Scientist: The target is RraB, a ribonuclease E inhibitor from Paenibacillus, and the design is a 91-residue minibinder.

Target sequence: MRIGILIVLILLTGCSGNYNSMQKTSEDKVSLEQYFYSQSEEQLKKLHEKLATEGYQVSEQISYEHNGKTEWSFYSTKEVNRNEISQEDVKAENHAKQFEVNYDGHGFSLED

Starting binder: QNTPNYHIDVTANPGKSGSYRFRLNVKDKKTGKEREVWAIAYKKEDPKDENKPEYDLYIYIKEGNKLKLFKDDITVKSKEEALAVILKEIQ

Predicted complex (target, then binder):
């Protein structure tokens, strides 16, 4: 069973003592996915280009309709230590704010 | 996740703004045909019970750089229910 439930359990218990004892190992890495969206294609494209220059892999930007309006979205991927996830959330919020887009949180790839 | 006919890999985003985003890669075991499915559970802003959030679920199939709406008009009460409905609808 390699479904998202396992990843959710890890994320939900971020204050676990086991995670605290593991924060010192350089081998505790995860493939962090972070999601961004906007009703402004232009602003999201600027963030997409920025993240691509800062060591993130970025997905293709996609569009979809919601409530009669077009939204654009992409996600970024970066290998990080588990103890860096909180910092990466803060960075993503700051990037989203700078470009006036929305940060919609992180997840992990189940295939890695 | 495996079914009799499909292999399904799921990535779920735990949503910081009250929404959940799902990406699923669905592979037919016999033909090898793949589909990429996105789903978004938008949190309703006016729940009947504020202790019991509700979500509007939209299920899309990716076609090139666009998501084509596959199913909507679905209400779910949790991330776990959303995933269960998505898996049921795409099979």
């Amino acid at each position: 069973m390699r479904i998202g439930i396992l990843i959710v359990l890890i994320l939900l218990t971020g204050c676990s003592g086991n995670y605290n004892s593991m924060q010192k190992t350089s081998e505790d890495k995860v493939s962090l996915e972070q999601y961004f969206y906007s009703q402004s294609e232009e602003q999201l494209k600027k963030l997409h280009e920025k993240l691509a220059t800062e060591g993130y892999q970025v997905s293709e930007q996609i569009s979809y309709e919601h409530n009669g309006k077009t939204e654009w979205s992409f996600y970024s991927t970066k290998e990080v230590n588990r103890n860096e996830i909180s910092q990466e959330d803060v960075k993503a919020e700051n990037h989203a704010k700078q470009f006036e887009v929305n940060y919609d949180g992180h997840g992990f790839s189940l295939e890695d | 996740q495996n079914t009799p006919n499909y292999h399904i890999d799921v990535t779920a985003n735990p949503g910081k703004s009250g929404s959940y985003r799902f990406r699923l890669n669905v592979k037919d075991k016999k033909t090898g045909k793949e589909r990429e499915v996105w789903a978004i559970a938008y949190k309703k802003e006016d729940p009947k019970d504020e202790n019991k959030p509700e979500y509007d679920l939209y299920i899309y199939i990716k076609e090139g750089n666009k998501l084509k709406l596959f199913k909507d008009d679905i209400t779910v009460k949790s991330k776990e229910e959303a995933l269960a409905v998505i898996l049921k609808e795409i099979q």

What is the site like?

Colleague: It is mostly beta strand. The target offers aromatic and aliphatic surface at Y35, I62, Y64 and Y75, along with acidic residues such as E33, D104 and, in its tail, E111 and D112. Every structure and outcome here is computed, with no experimental confirmation.

Scientist: Does D9->K hurt or help binding?

Colleague: It is predicted to help, and becomes the baseline, the design on which the next mutation is made. On the binder's second strand, D9 has no steady contact, while lysine grazes target F108, S109 and L110. Binder I8 and K16 gain contact with target L110 and E93 respectively, and binder N13 makes a backbone hydrogen bond to target H106. Reversing the charge probably suits the acidic tail nearby.

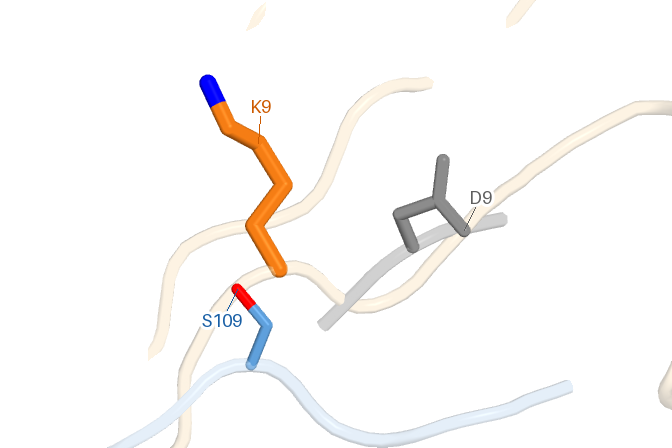
D9->K near target S109, with the old side chain gray, the new one orange and the target blue. The close-ups each come from a single predicted structure, whose polar contacts are dashed; the text follows the consensus of the predictions, so the two can differ.

Scientist: Does A12->L + Y60->F + G64->P bind more tightly or more loosely than the baseline?

Colleague: Neither; it is predicted to bind about as well, so the baseline stays. Binder positions 12 and 64 remain marginal contacts. On the fifth strand, F60 still rests against target Y64 but lacks the hydroxyl that bonds to target E65's backbone. Binder N13 loses its backbone bond, while binder N65 gains one to target E60. Gains and losses may cancel.

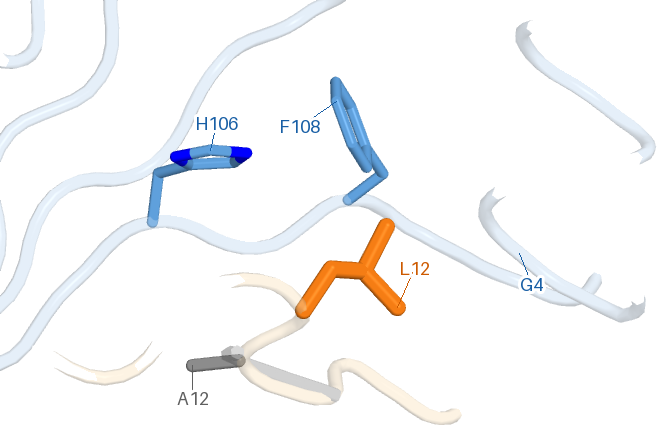
A12->L with target G4, H106 and F108.

Scientist: Any binding benefit from V10->T + N13->V + R21->K?

Colleague: Yes, a predicted benefit, and all three carry forward. Binder T10 gains a backbone hydrogen bond with target L110. V13 lies against target Y35, replacing asparagine's backbone bond to target H106. On the third strand, K21 keeps the salt bridge to target D104 but gives up arginine's contacts with target Y35, Y37, Y64 and S73. Binder K62 also reaches target I62, though some other contacts lapse. Valine suits both a strand and an aromatic neighbor, but no mutation can be credited alone.

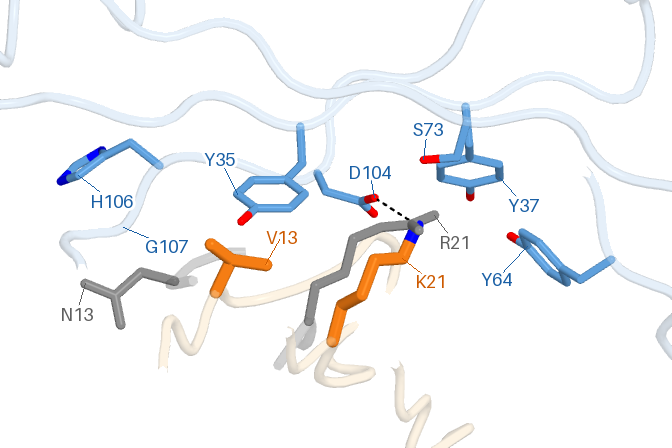
R21->K and N13->V among target Y35, Y37, Y64, D104 and H106.

Scientist: Does T11->R + P14->N + R23->K give better affinity than the baseline?

Colleague: No, far poorer predicted affinity, so it is dropped. Binder T11 hydrogen-bonds to target E33 and nestles against target Y35, G107 and F108; arginine only brushes G107. N14 loses proline's faint contacts. On the third strand, K23 retains the salt bridge to target E33 and the bond to target Y75, but loses target Y35. The binder also shifts, perhaps because arginine cannot fit threonine's space, though the causes cannot be separated.

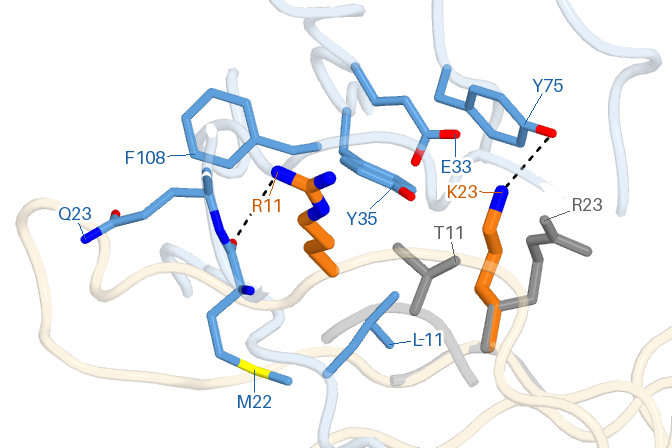
T11->R and R23->K with target E33, Y35, Y75 and F108, the old binder overlaid on the new pose.

Scientist: Would H7->K make a stronger or weaker binder?

Colleague: Neither; the prediction is comparable, and H7 stays. Histidine skims target D112, and lysine skims target E111. This position seems too peripheral for the added charge to matter.

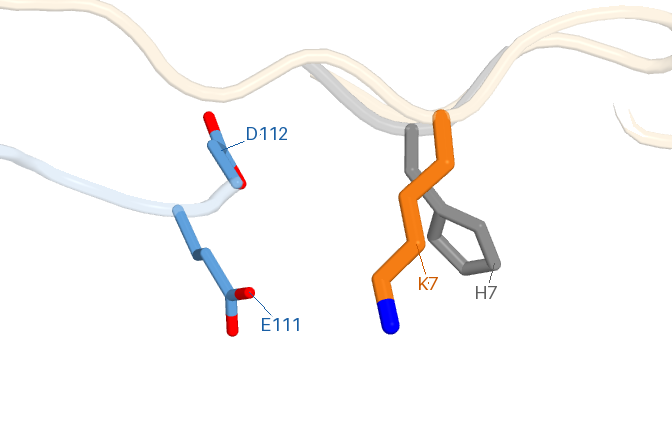
H7->K beside target E111 and D112.

Scientist: Does K9->Y help or hurt?

Colleague: It hurts predicted binding badly, so K9 stays. In the baseline, lysine lies against target E111. Tyrosine leans on target S109 instead, and binder I8 regains target L110. Those contacts apparently cannot replace a positive charge beside the acidic tail.

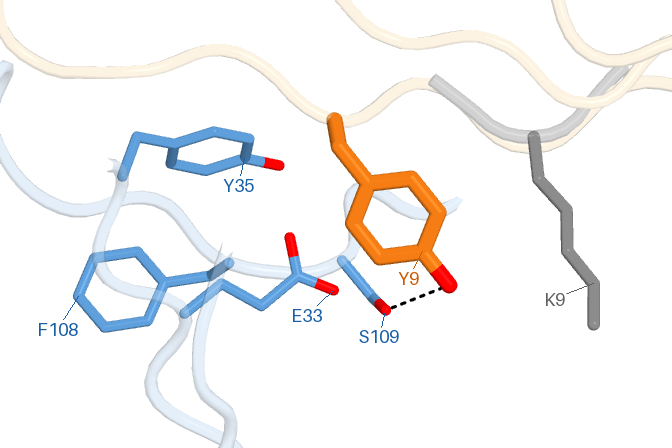
K9->Y with target E33, Y35, F108 and S109.

Scientist: Is binding tighter or looser with Y42->R?

Colleague: Much looser in the prediction, and Y42 is kept. On the binder's fourth strand, tyrosine sits against target H66. Arginine keeps that contact and adds a hydrogen bond to it and a salt bridge to target E71, while binder N65 loses its contact with target E60. The contacts don't explain so large a drop, though the aromatic ring may matter.

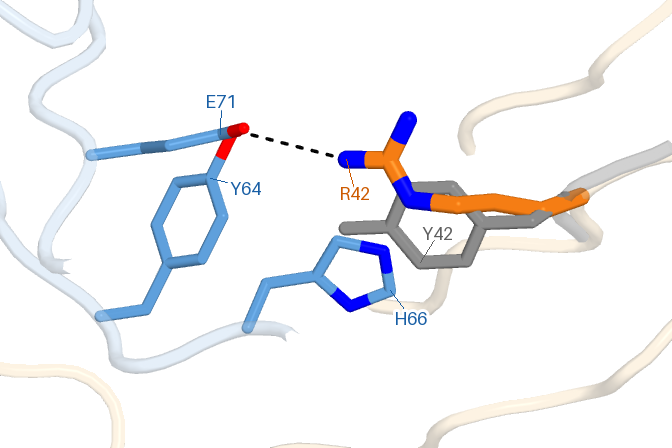
Y42->R near target Y64, H66 and E71.

Scientist: Any benefit from I8->F + N65->H + L67->M?

Colleague: None. It is a large predicted liability and is discarded. Binder position 8 remains at the fringe. Loop residue H65 hydrogen-bonds to target E60, which asparagine rests against, and both H65 and M67 keep their backbone bonds to target S63. But on the sixth strand, leucine covers target I62 and Y64, whereas methionine reaches only I62. Binder W38 and K62 also lose target Y35 and I62 respectively. Poorer nonpolar packing is a plausible cause.

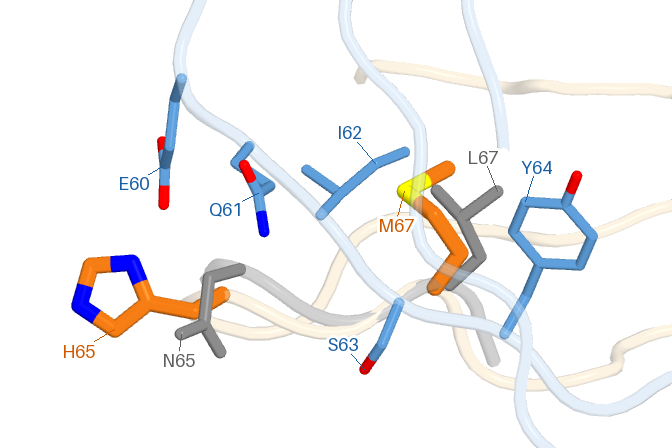
L67->M and N65->H along target E60 through Y64.

Scientist: Does T10->V + V13->A + Y58->L improve affinity?

Colleague: No, computed affinity is poorer, and the baseline stands. Binder V10 loses the backbone bond to target L110. A13 still meets target Y35, with less surface to offer. On the fifth strand, L58 hardly reaches target H66, where tyrosine sits snugly. Any of these could contribute.

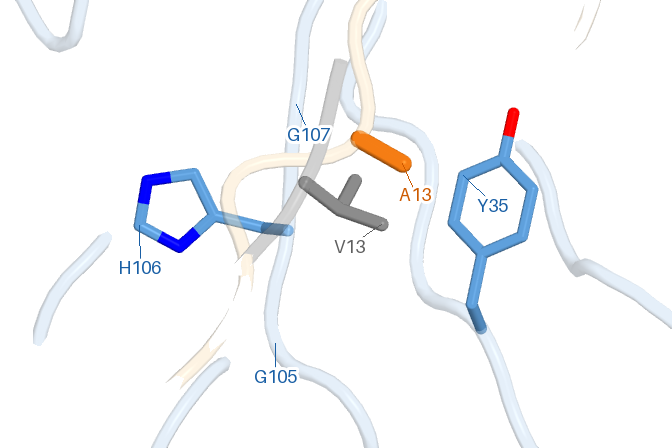
V13->A with target Y35, G105, H106 and G107.

Scientist: With R23->E + Y60->P + L67->M, would you call the binder stronger or weaker?

Colleague: Far weaker, as predicted, so it is set aside. The binder cannot be placed reliably, leaving its new contacts unknown. In the baseline, R23 pairs with target E33, while Y60 and L67 both contact target Y64. Glutamate would probably repel target E33, and proline removes an aromatic ring and may distort the binder's strand.

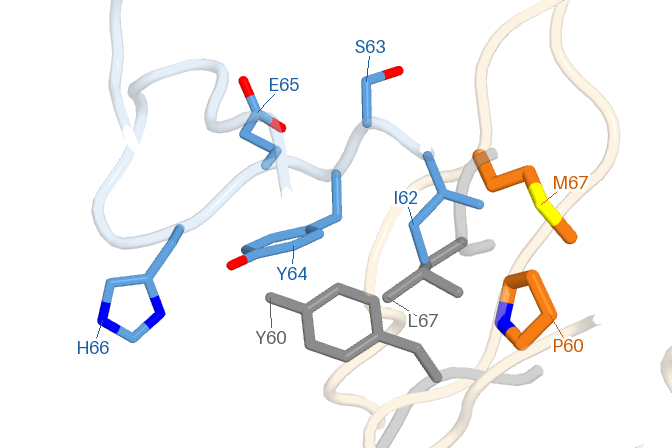
L67->M and Y60->P with target I62 through H66.

Scientist: Does R23->M alone hurt or help?

Colleague: It is predicted to hurt greatly, so R23 stays. Methionine still lies against target Y75 but loses the salt bridge to target E33 and the hydrogen bonds to target Y35 and Y75. Binder W38 loses target Y35 too. This spot appears to need arginine's charged, hydrogen-bonding tip as well as its length.

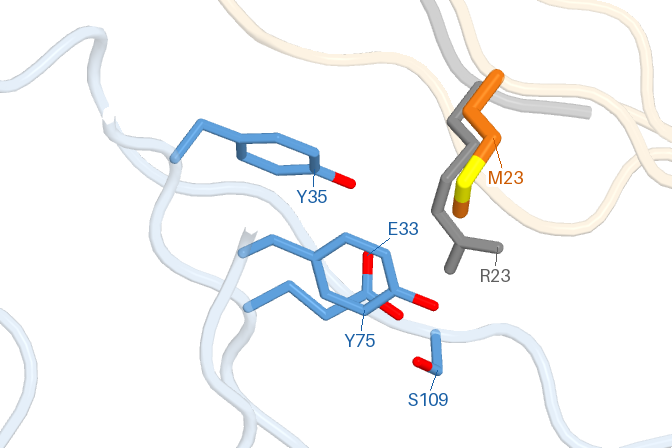
R23->M among target E33, Y35, Y75 and S109.

Scientist: Does the P14->D variant bind more tightly or more loosely?

Colleague: More tightly, by prediction, and it becomes the baseline. On the binder's second strand, proline lightly touches target D104, G105 and H106, and aspartate just grazes the first two. The contacts don't explain the gain. Removing proline might relax the strand.

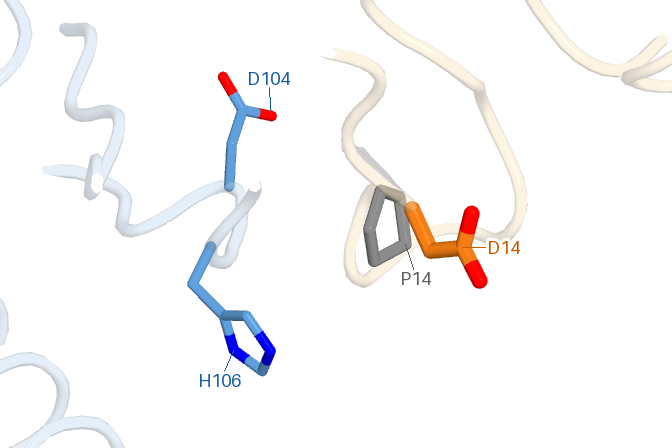
P14->D near target D104 and H106.

Scientist: Is anything gained from L67->I?

Colleague: No, it is a predicted liability, and L67 remains. Both side chains contact target I62 and Y64, and the backbone bond to target S63 persists. With the same partners, the difference may lie in shape, since isoleucine branches closer to the backbone.

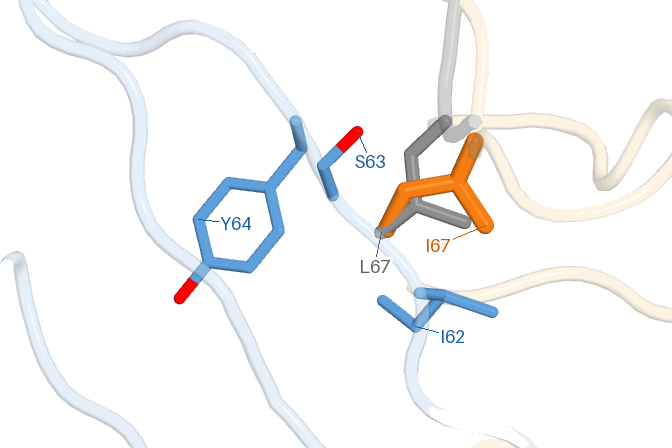
L67->I beside target I62, S63 and Y64.

Scientist: Does D14->L give better affinity?

Colleague: No, poorer modelled affinity, so D14 is retained. Leucine keeps only a faint contact with target D104, and binder T11 no longer fits against target E33. Removing proline is therefore unlikely to be the whole story; a small polar residue may suit this barely engaged position better than a hydrophobic one.

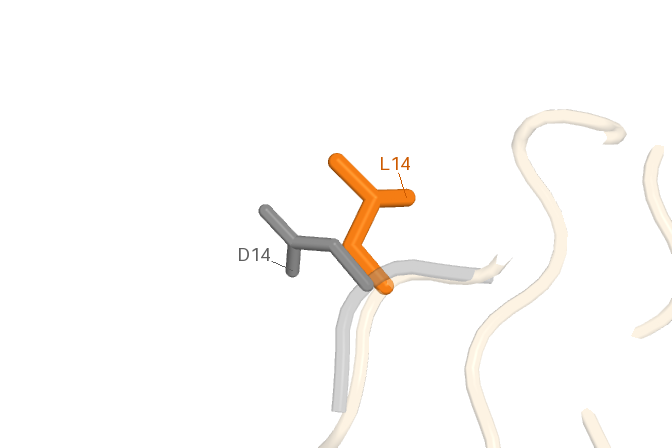
Close-up of D14->L on the binder.

Scientist: Would T11->F leave the binder stronger or weaker?

Colleague: Weaker in the prediction, and T11 stays. Threonine hydrogen-bonds to target E33 and the backbone of target F108, while fitting against target Y35 and G107. Phenylalanine touches target E33 and S109 but makes neither bond. As with arginine here, a bulky replacement seems to forfeit a close polar fit.

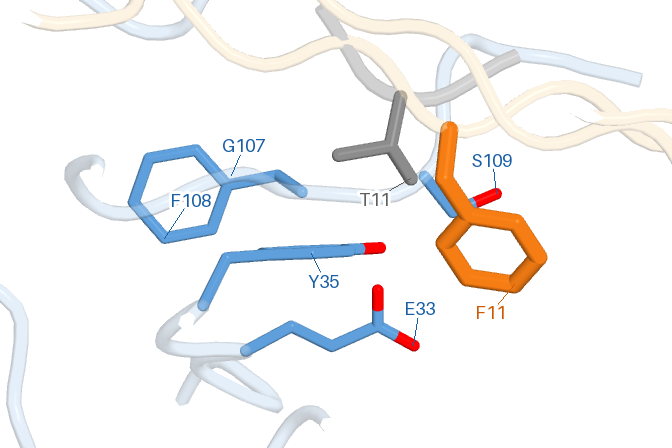
T11->F with target E33, Y35, G107, F108 and S109.

Scientist: Does I8->Y + K9->M + Y58->A help or hurt?

Colleague: It hurts predicted binding and is not kept. Binder position 8 trades a glancing contact with target D112 for equally light ones with target E33 and S109. M9 loses lysine's contacts with target L110 and E111, and A58 no longer reaches target H66. Both losses echo earlier variants, though neither is isolated here.

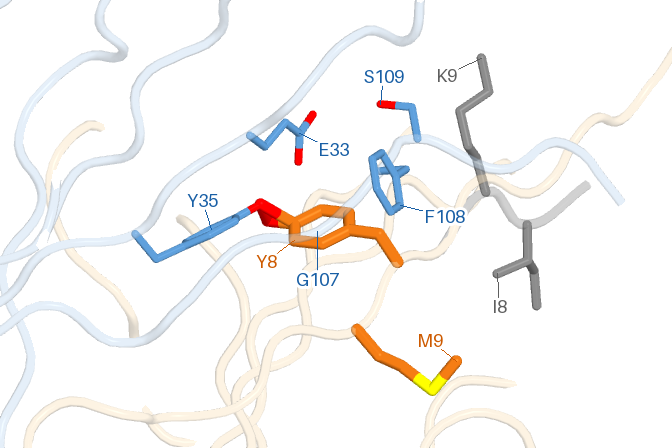
K9->M and I8->Y with target E33, Y35, G107, F108 and S109.

Scientist: Which design comes out best overall?

Colleague: The one carrying D9->K + V10->T + N13->V + P14->D + R21->K. It is predicted to bind far better than the start, with a confidently modelled interface.

Its sequence is: QNTPNYHIKTTAVDGKSGSYKFRLNVKDKKTGKEREVWAIAYKKEDPKDENKPEYDLYIYIKEGNKLKLFKDDITVKSKEEALAVILKEIQ

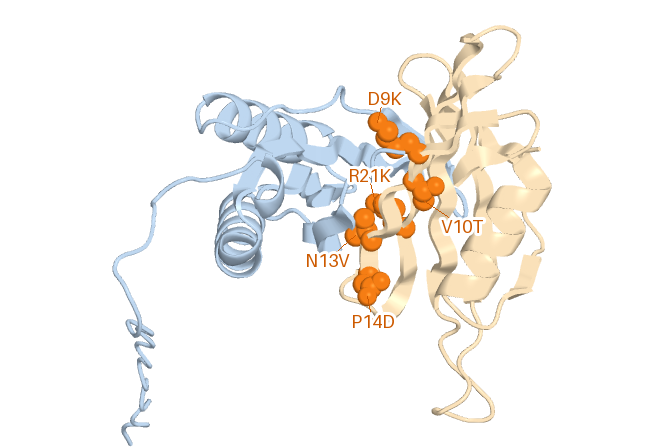
The final complex, with the target pale blue, the binder pale orange and side chains that differ from the start as orange spheres.

Scientist: So what does this target want from a binder?

Colleague: The predictions favor well-placed positive charges: binder K9 beside target E111, K21 at target D104, and especially R23, linking target E33, Y35 and Y75. Binder K16 and K62 also form salt bridges, to target E93 and E60, though neither is varied. Along the binder's second strand, they favor a small hydrogen-bonding threonine at 11 and aspartate at 14. T10, V13 and K21 are supported as a group.

They also favor closely fitting nonpolar and aromatic side chains: binder L67 on target I62 and Y64, and Y42 and probably Y58 on target H66. Binder W38, I40 and Y60 fill out that surface, and binder N65 and L67 pair with the backbone of target S63.

The predictions argue against removing the positive charge at binder 9 or 23, adding bulk at 11, putting leucine at 14, reshaping L67 and, less certainly, placing proline at 60. Nor do they reward positive charge everywhere: it changes little at 7 and is costly at 42, even with a new salt bridge.